Redesigning a minibinder against a Stenotrophomonas DUF695 protein

The target is a DUF695 domain-containing protein from Stenotrophomonas.

Target sequence: MNPVNAATRVIAELLADDRWAIAHGFQDGCPRILRYRDAISQELGRSEHQHLVLIRWSYPEAEGKEGLPSTTSLDEMSQFEDALLAAVERPLADVLVSAVTGQGQRIWALYVRSPTAFSEKFRDVHAPGDGYPIEVGIWMDPDWGYFFNEILGAID

Starting binder: MPYELYIYFKADDGEEAIFVRGISDARLYERLAIRLAQAGLIEAVRNRDEVPEDRYKPGSRPEAFKELARIFGEELSPEEAERALEKIR

None of these binders was made or tested, so every structure and binding effect here is a prediction.

The first step is L5V + A26E + Q38W. In the binder, Leu5 has no lasting contact, Ala26 rests against target Trp20 and Arg35, and Gln38 lies on target Leu68 and hydrogen-bonds to the Pro69 backbone. The predicted effect on binding is an impairment. The variant cannot be placed reliably. Larger side chains at 26 and 38 may crowd the interface, but the changes cannot be separated.

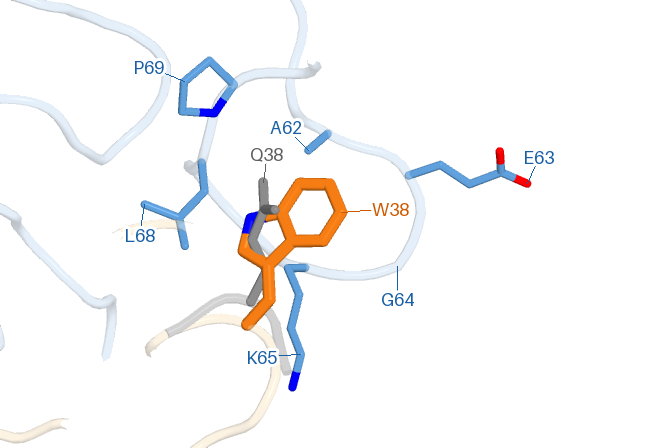
Q38W near target Leu68 and Pro69, with the old side chain gray, the new one orange and target residues blue. Only one of the repeated predictions is pictured each time, with dashes for its possible hydrogen bonds; only those that persist from model to model count as bonds in the text.

Next comes A26S + E30S + I34L. Alongside Ala26 on the binder's first helix, Glu30 forms salt bridges with target Arg35 and Arg106, while Ile34 sits among target Ile33, Leu68, Leu74 and Thr101. Our model suggests that this combination severely hinders recognition. No dependable complex emerges. Serine lacks the charge for those salt bridges, a plausible cause, though the other changes may contribute.

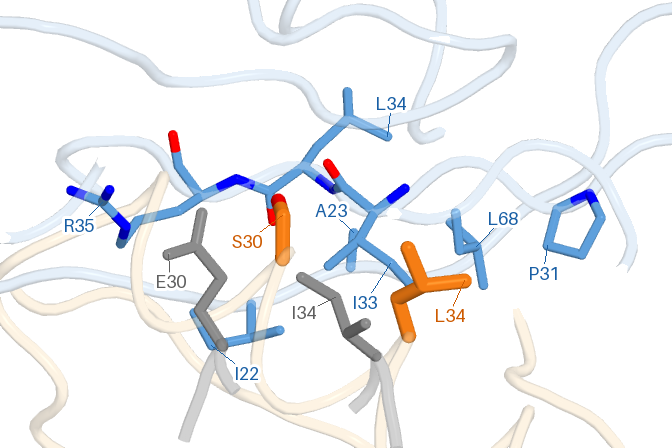
I34L and E30S laid onto the parent's pose, near target Ile33, Arg35 and Leu68.

R27K + I34L + R35H again replaces Ile34, along with two binder arginines. Arg27 pairs with target Glu81 and Asp82 and hydrogen-bonds to Ser78; the binder's Arg35 hydrogen-bonds to target Thr71. The thing to know about this set is that it is expected to weaken the interaction. Its binding mode is uncertain. Lysine keeps the charge but may not span the same partners as arginine's broad guanidinium group. I34L, shared with the previous step, is also suspect.

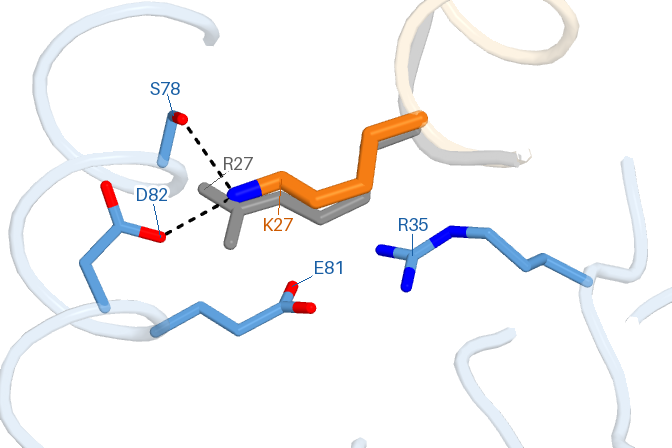
R27K beside target Arg35, Ser78, Glu81 and Asp82.

V45S changes a binder loop residue that leans on target His24. The prediction is a probable wash. Ser45 makes no persistent contact, while binder Tyr3 picks up target Ile155. The valine's packing apparently contributes little, and the starting design remains the parent sequence.

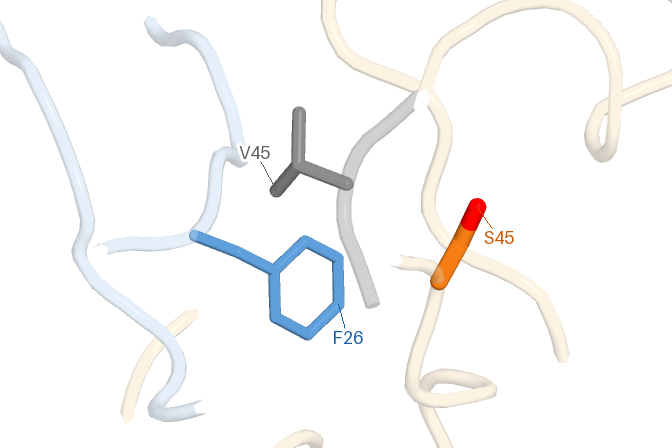
V45S near target Phe26, with the old binder laid onto the new pose.

In R31Y + A37L + A44H, binder Arg31 starts out against target Leu74, with a salt bridge to Asp75. Ala37 grazes target His24, Pro31, Ile33 and Leu68, and Ala44 only brushes His24. Our model suggests that recognition is essentially unaffected. Tyr31 keeps Leu74 without the salt bridge, Leu37 meets Ile33 and Leu68, and His44 stays marginal. The binder shifts, and its Ala33 and Ile34 leave target Ile33. Gains and losses may cancel, and the parent stays.

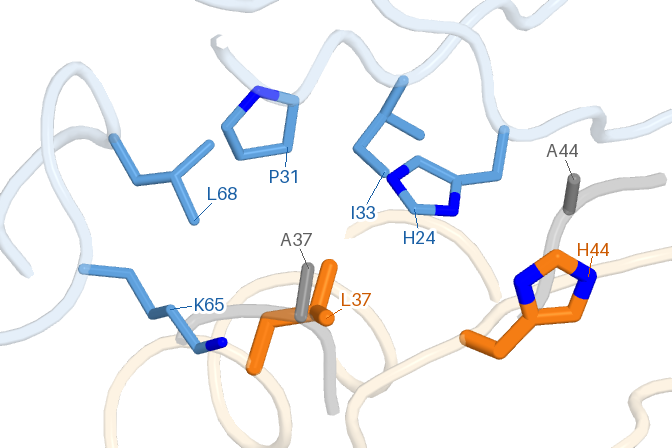
A37L and A44H near target His24, Pro31, Ile33 and Leu68.

A44V on its own replaces the alanine in the binder's third strand that brushes target His24. This change is predicted to strengthen the interaction, and it enters the parent sequence. Val44 still hardly reaches His24, so direct contact does not explain the gain. The binder settles differently, with Tyr3 now against target Ala21 and Ala33 drawn away from target Ile33. Valine's preference for strands may help.

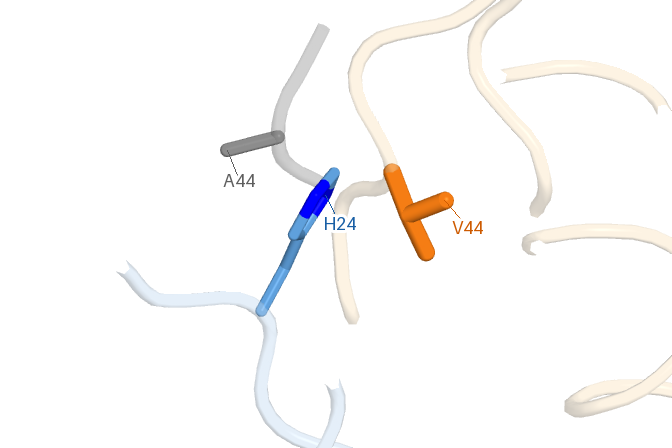
A44V beside target His24, with the old binder laid onto the new pose.

Y3F + R31I + R35L follows. Binder Tyr3 now lies along target Trp20, Ala21 and Ile22, hydrogen-bonding to the backbone of the first two. Arg31 retains target Leu74 and Asp75, and the binder's Arg35 rests on Thr71. The computed result is a large impairment, with no trustworthy placement. Each change removes a polar group, and together they may leave too little to orient the binder.

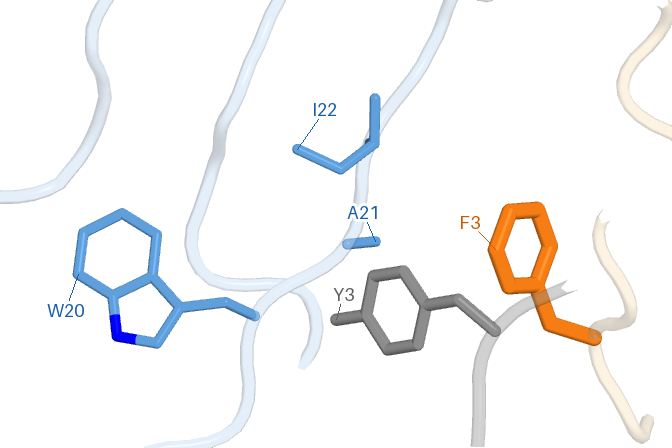
Y3F laid onto the parent's pose, beside target Trp20, Ala21 and Ile22.

A33P alters a binder residue that only skims target Ile33. Our model suggests that it hinders recognition, and the docking becomes unreliable. Proline has no backbone amide hydrogen to donate, so it probably distorts the helix that presents Glu30 and Ile34.

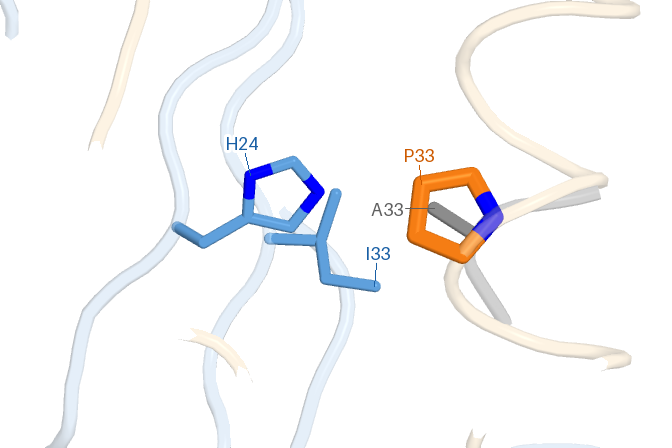
A33P near target His24 and Ile33.

Y3F now appears alone, replacing the tyrosine that lies along target Trp20 to Ile22. The interaction is expected to stay about the same, and the parent is kept. Phe3 holds no stable contact, so the tyrosine's contacts seem dispensable. The earlier loss with Y3F + R31I + R35L therefore probably involves the arginine replacements.

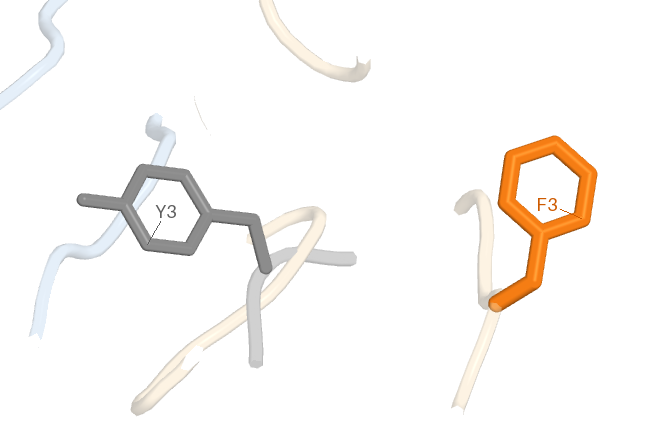
Y3F with the old binder laid onto the new pose, and no target residue near enough to draw.

R27M + R35S + Q38H takes in binder Arg27, with its links to target Ser78, Glu81 and Asp82; binder Arg35, on Thr71; and Gln38, bonded to the Leu68 and Pro69 backbone. The predicted outcome is a severe impairment. No convincing arrangement is found. Methionine cannot satisfy the acidic pair, although this step, like the one with R27K, also alters position 35, so the cause remains open.

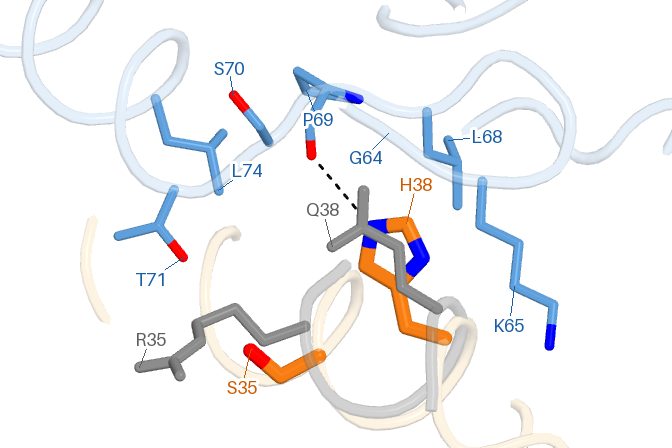
Q38H and R35S near target Leu68, Pro69, Thr71 and Leu74.

Y6I falls in the binder's first strand, where Tyr6 has no regular contact with the target. Our model suggests no real effect on recognition. Ile6 likewise stays clear, as suits a position outside the interface. Binder Arg55 gains a contact with target Phe26, but the parent stands.

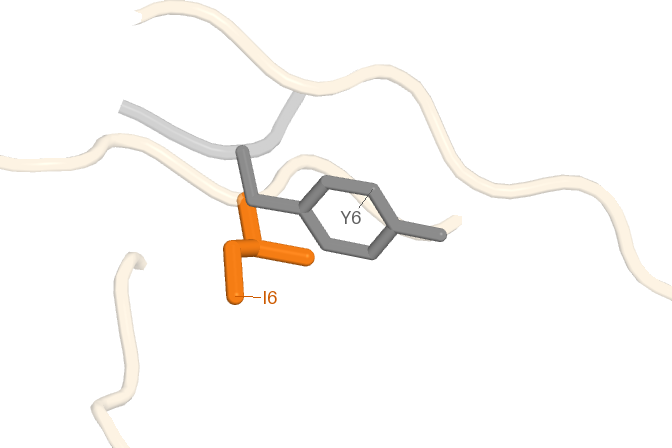
Y6I, with no target residue near enough to draw.

A26V + R31Y + I34E returns to the binder's first helix. Ala26 touches target Trp20 and Arg35, Arg31 meets Leu74 and Asp75, and Ile34 nestles among Ile33, Pro69, Leu74 and Thr101. The interaction is predicted to weaken sharply, leaving no credible complex. Tyr31 was tolerated in another combination, so the likelier causes are a carboxylate buried in a largely nonpolar pocket, or crowding at 26.

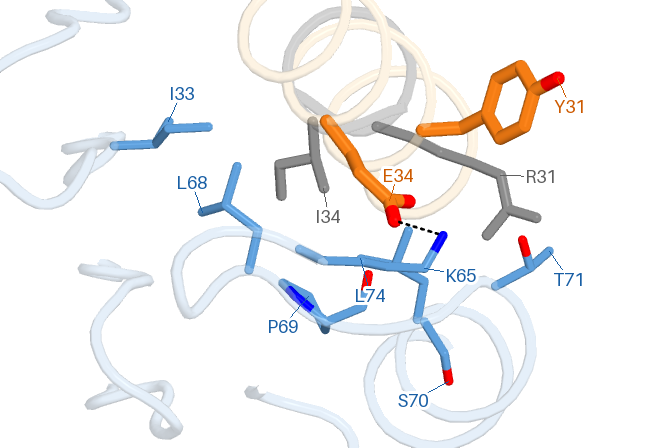
I34E and R31Y near target Ile33, Leu68, Pro69 and Leu74.

E30I singles out the binder glutamate that bridges target Arg35 and Arg106. The computed effect is a large impairment, and the binder no longer docks consistently. Isoleucine would leave these arginines without their acidic partner. Losing that charge could also account for the earlier result with Ser30.

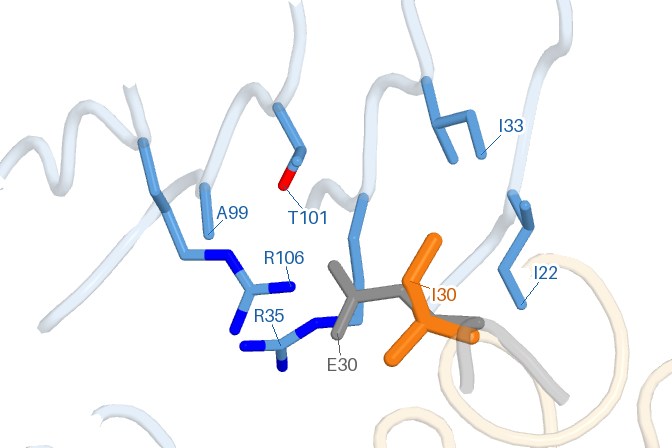
E30I near target Ile33, Arg35, Thr101 and Arg106.

In Q38A + E43T + V45S, binder Gln38 is the residue bonded to the target's Leu68 and Pro69 backbone, while Glu43 and Val45 have no lasting contacts in the current parent. Our model suggests enhanced recognition, and all three changes are carried forward. Ala38 gives up the hydrogen bonds but still touches Leu68. Thr43 hydrogen-bonds to target His24, including through the backbone, and Ser45 skirts Ile22 to His24. Binder Val44 adds a backbone bond to His24, Pro52 and Arg55 reach target Phe26, and Tyr3 releases Ala21. Closer pairing of binder and target strands may explain the gain, though no single change can claim it.

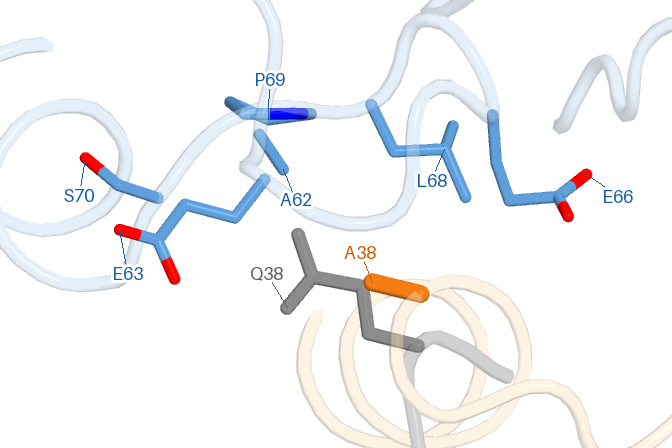
Q38A near target Glu66, Leu68 and Pro69.

Y8V + I34F + A37E involves binder Tyr8, which has no steady partner; Ile34, in the pocket of target Ile33, Pro69, Leu74 and Thr101; and Ala37, just within reach of Glu66 and Leu68. The set is expected to strengthen the interaction and becomes the parent sequence. Phe34 keeps the pocket contacts and extends to Pro31 and Leu68, Glu37 lies against those same residues, and Val8 stays clear. Binder Ala26 trades target Trp20 for Ile22 and Arg35, and Glu30 gains Ile33, while Ala38 leaves Leu68 and Thr43 keeps only its backbone bond to His24. The aromatic ring plausibly fills the pocket better, but it is never tried alone.

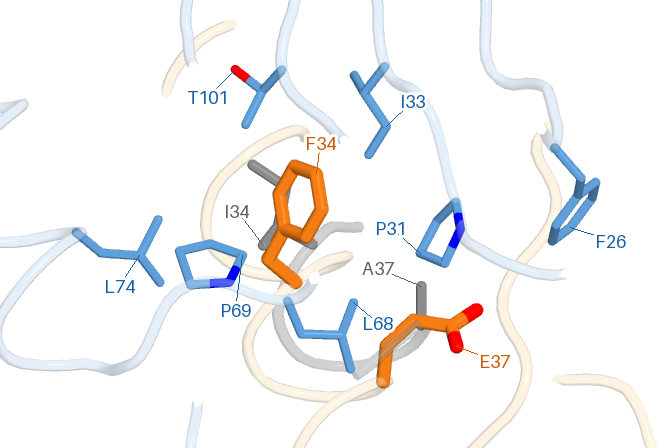
I34F and A37E near target Pro31, Ile33, Leu68, Pro69 and Leu74.

L41I changes a binder loop residue with no sustained target contact. The prediction is an impairment, so Leu41 stays. Ile41 also makes no contact. Thr43 regains a hydrogen bond to target His24, but the binder's Arg35 stops packing against Thr71 and Leu74. The effect seems indirect, perhaps because branching near the backbone disturbs the loop.

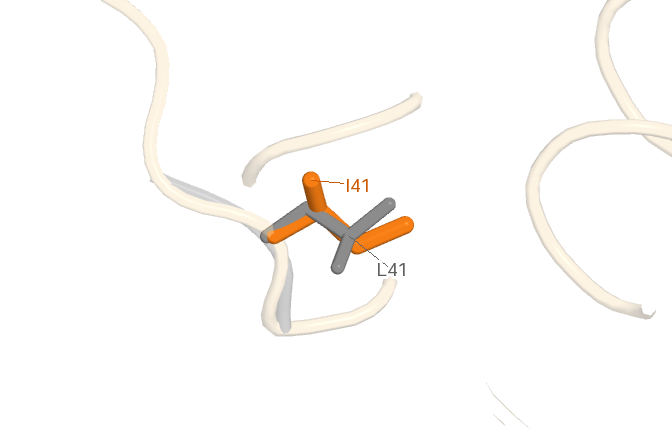
L41I, with no target residue near enough to draw.

The best design carries Y8V + I34F + A37E + Q38A + E43T + A44V + V45S. It is predicted to bind far better than the start, with a confidently modelled interface.

Final binder: MPYELYIVFKADDGEEAIFVRGISDARLYERLAFRLEAAGLITVSRNRDEVPEDRYKPGSRPEAFKELARIFGEELSPEEAERALEKIR

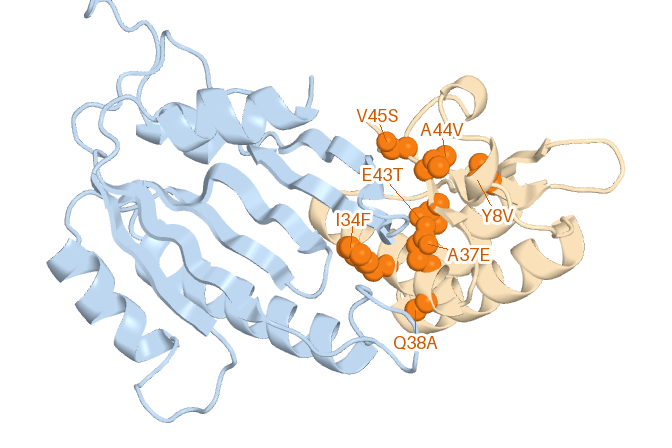
The final complex, with the target pale blue, the binder pale orange and changed side chains as orange spheres.

The predictions favor a binder helix that matches the target's charges and fills its nonpolar pocket. The clearest requirement is an acid at binder position 30, facing target Arg35 and Arg106. Position 34 suits a large hydrophobic side chain, best seen with phenylalanine, among target Pro31, Ile33, Leu68, Pro69, Leu74 and Thr101. Arginine is favored at 27, opposite target Glu81 and Asp82, and at 35, beside Thr71, as is a small residue at 26, though this evidence comes only from combined changes. Position 31 is more flexible, with either arginine or tyrosine covering target Leu74.

Beside the helix, the predictions favor strand-forming threonine and valine at binder positions 43 and 44, along target His24 and Phe26, with binder Tyr29 also engaging His24. They argue against removing the charge at 30, putting proline at 33 or isoleucine at 41, and probably against burying an acid at 34.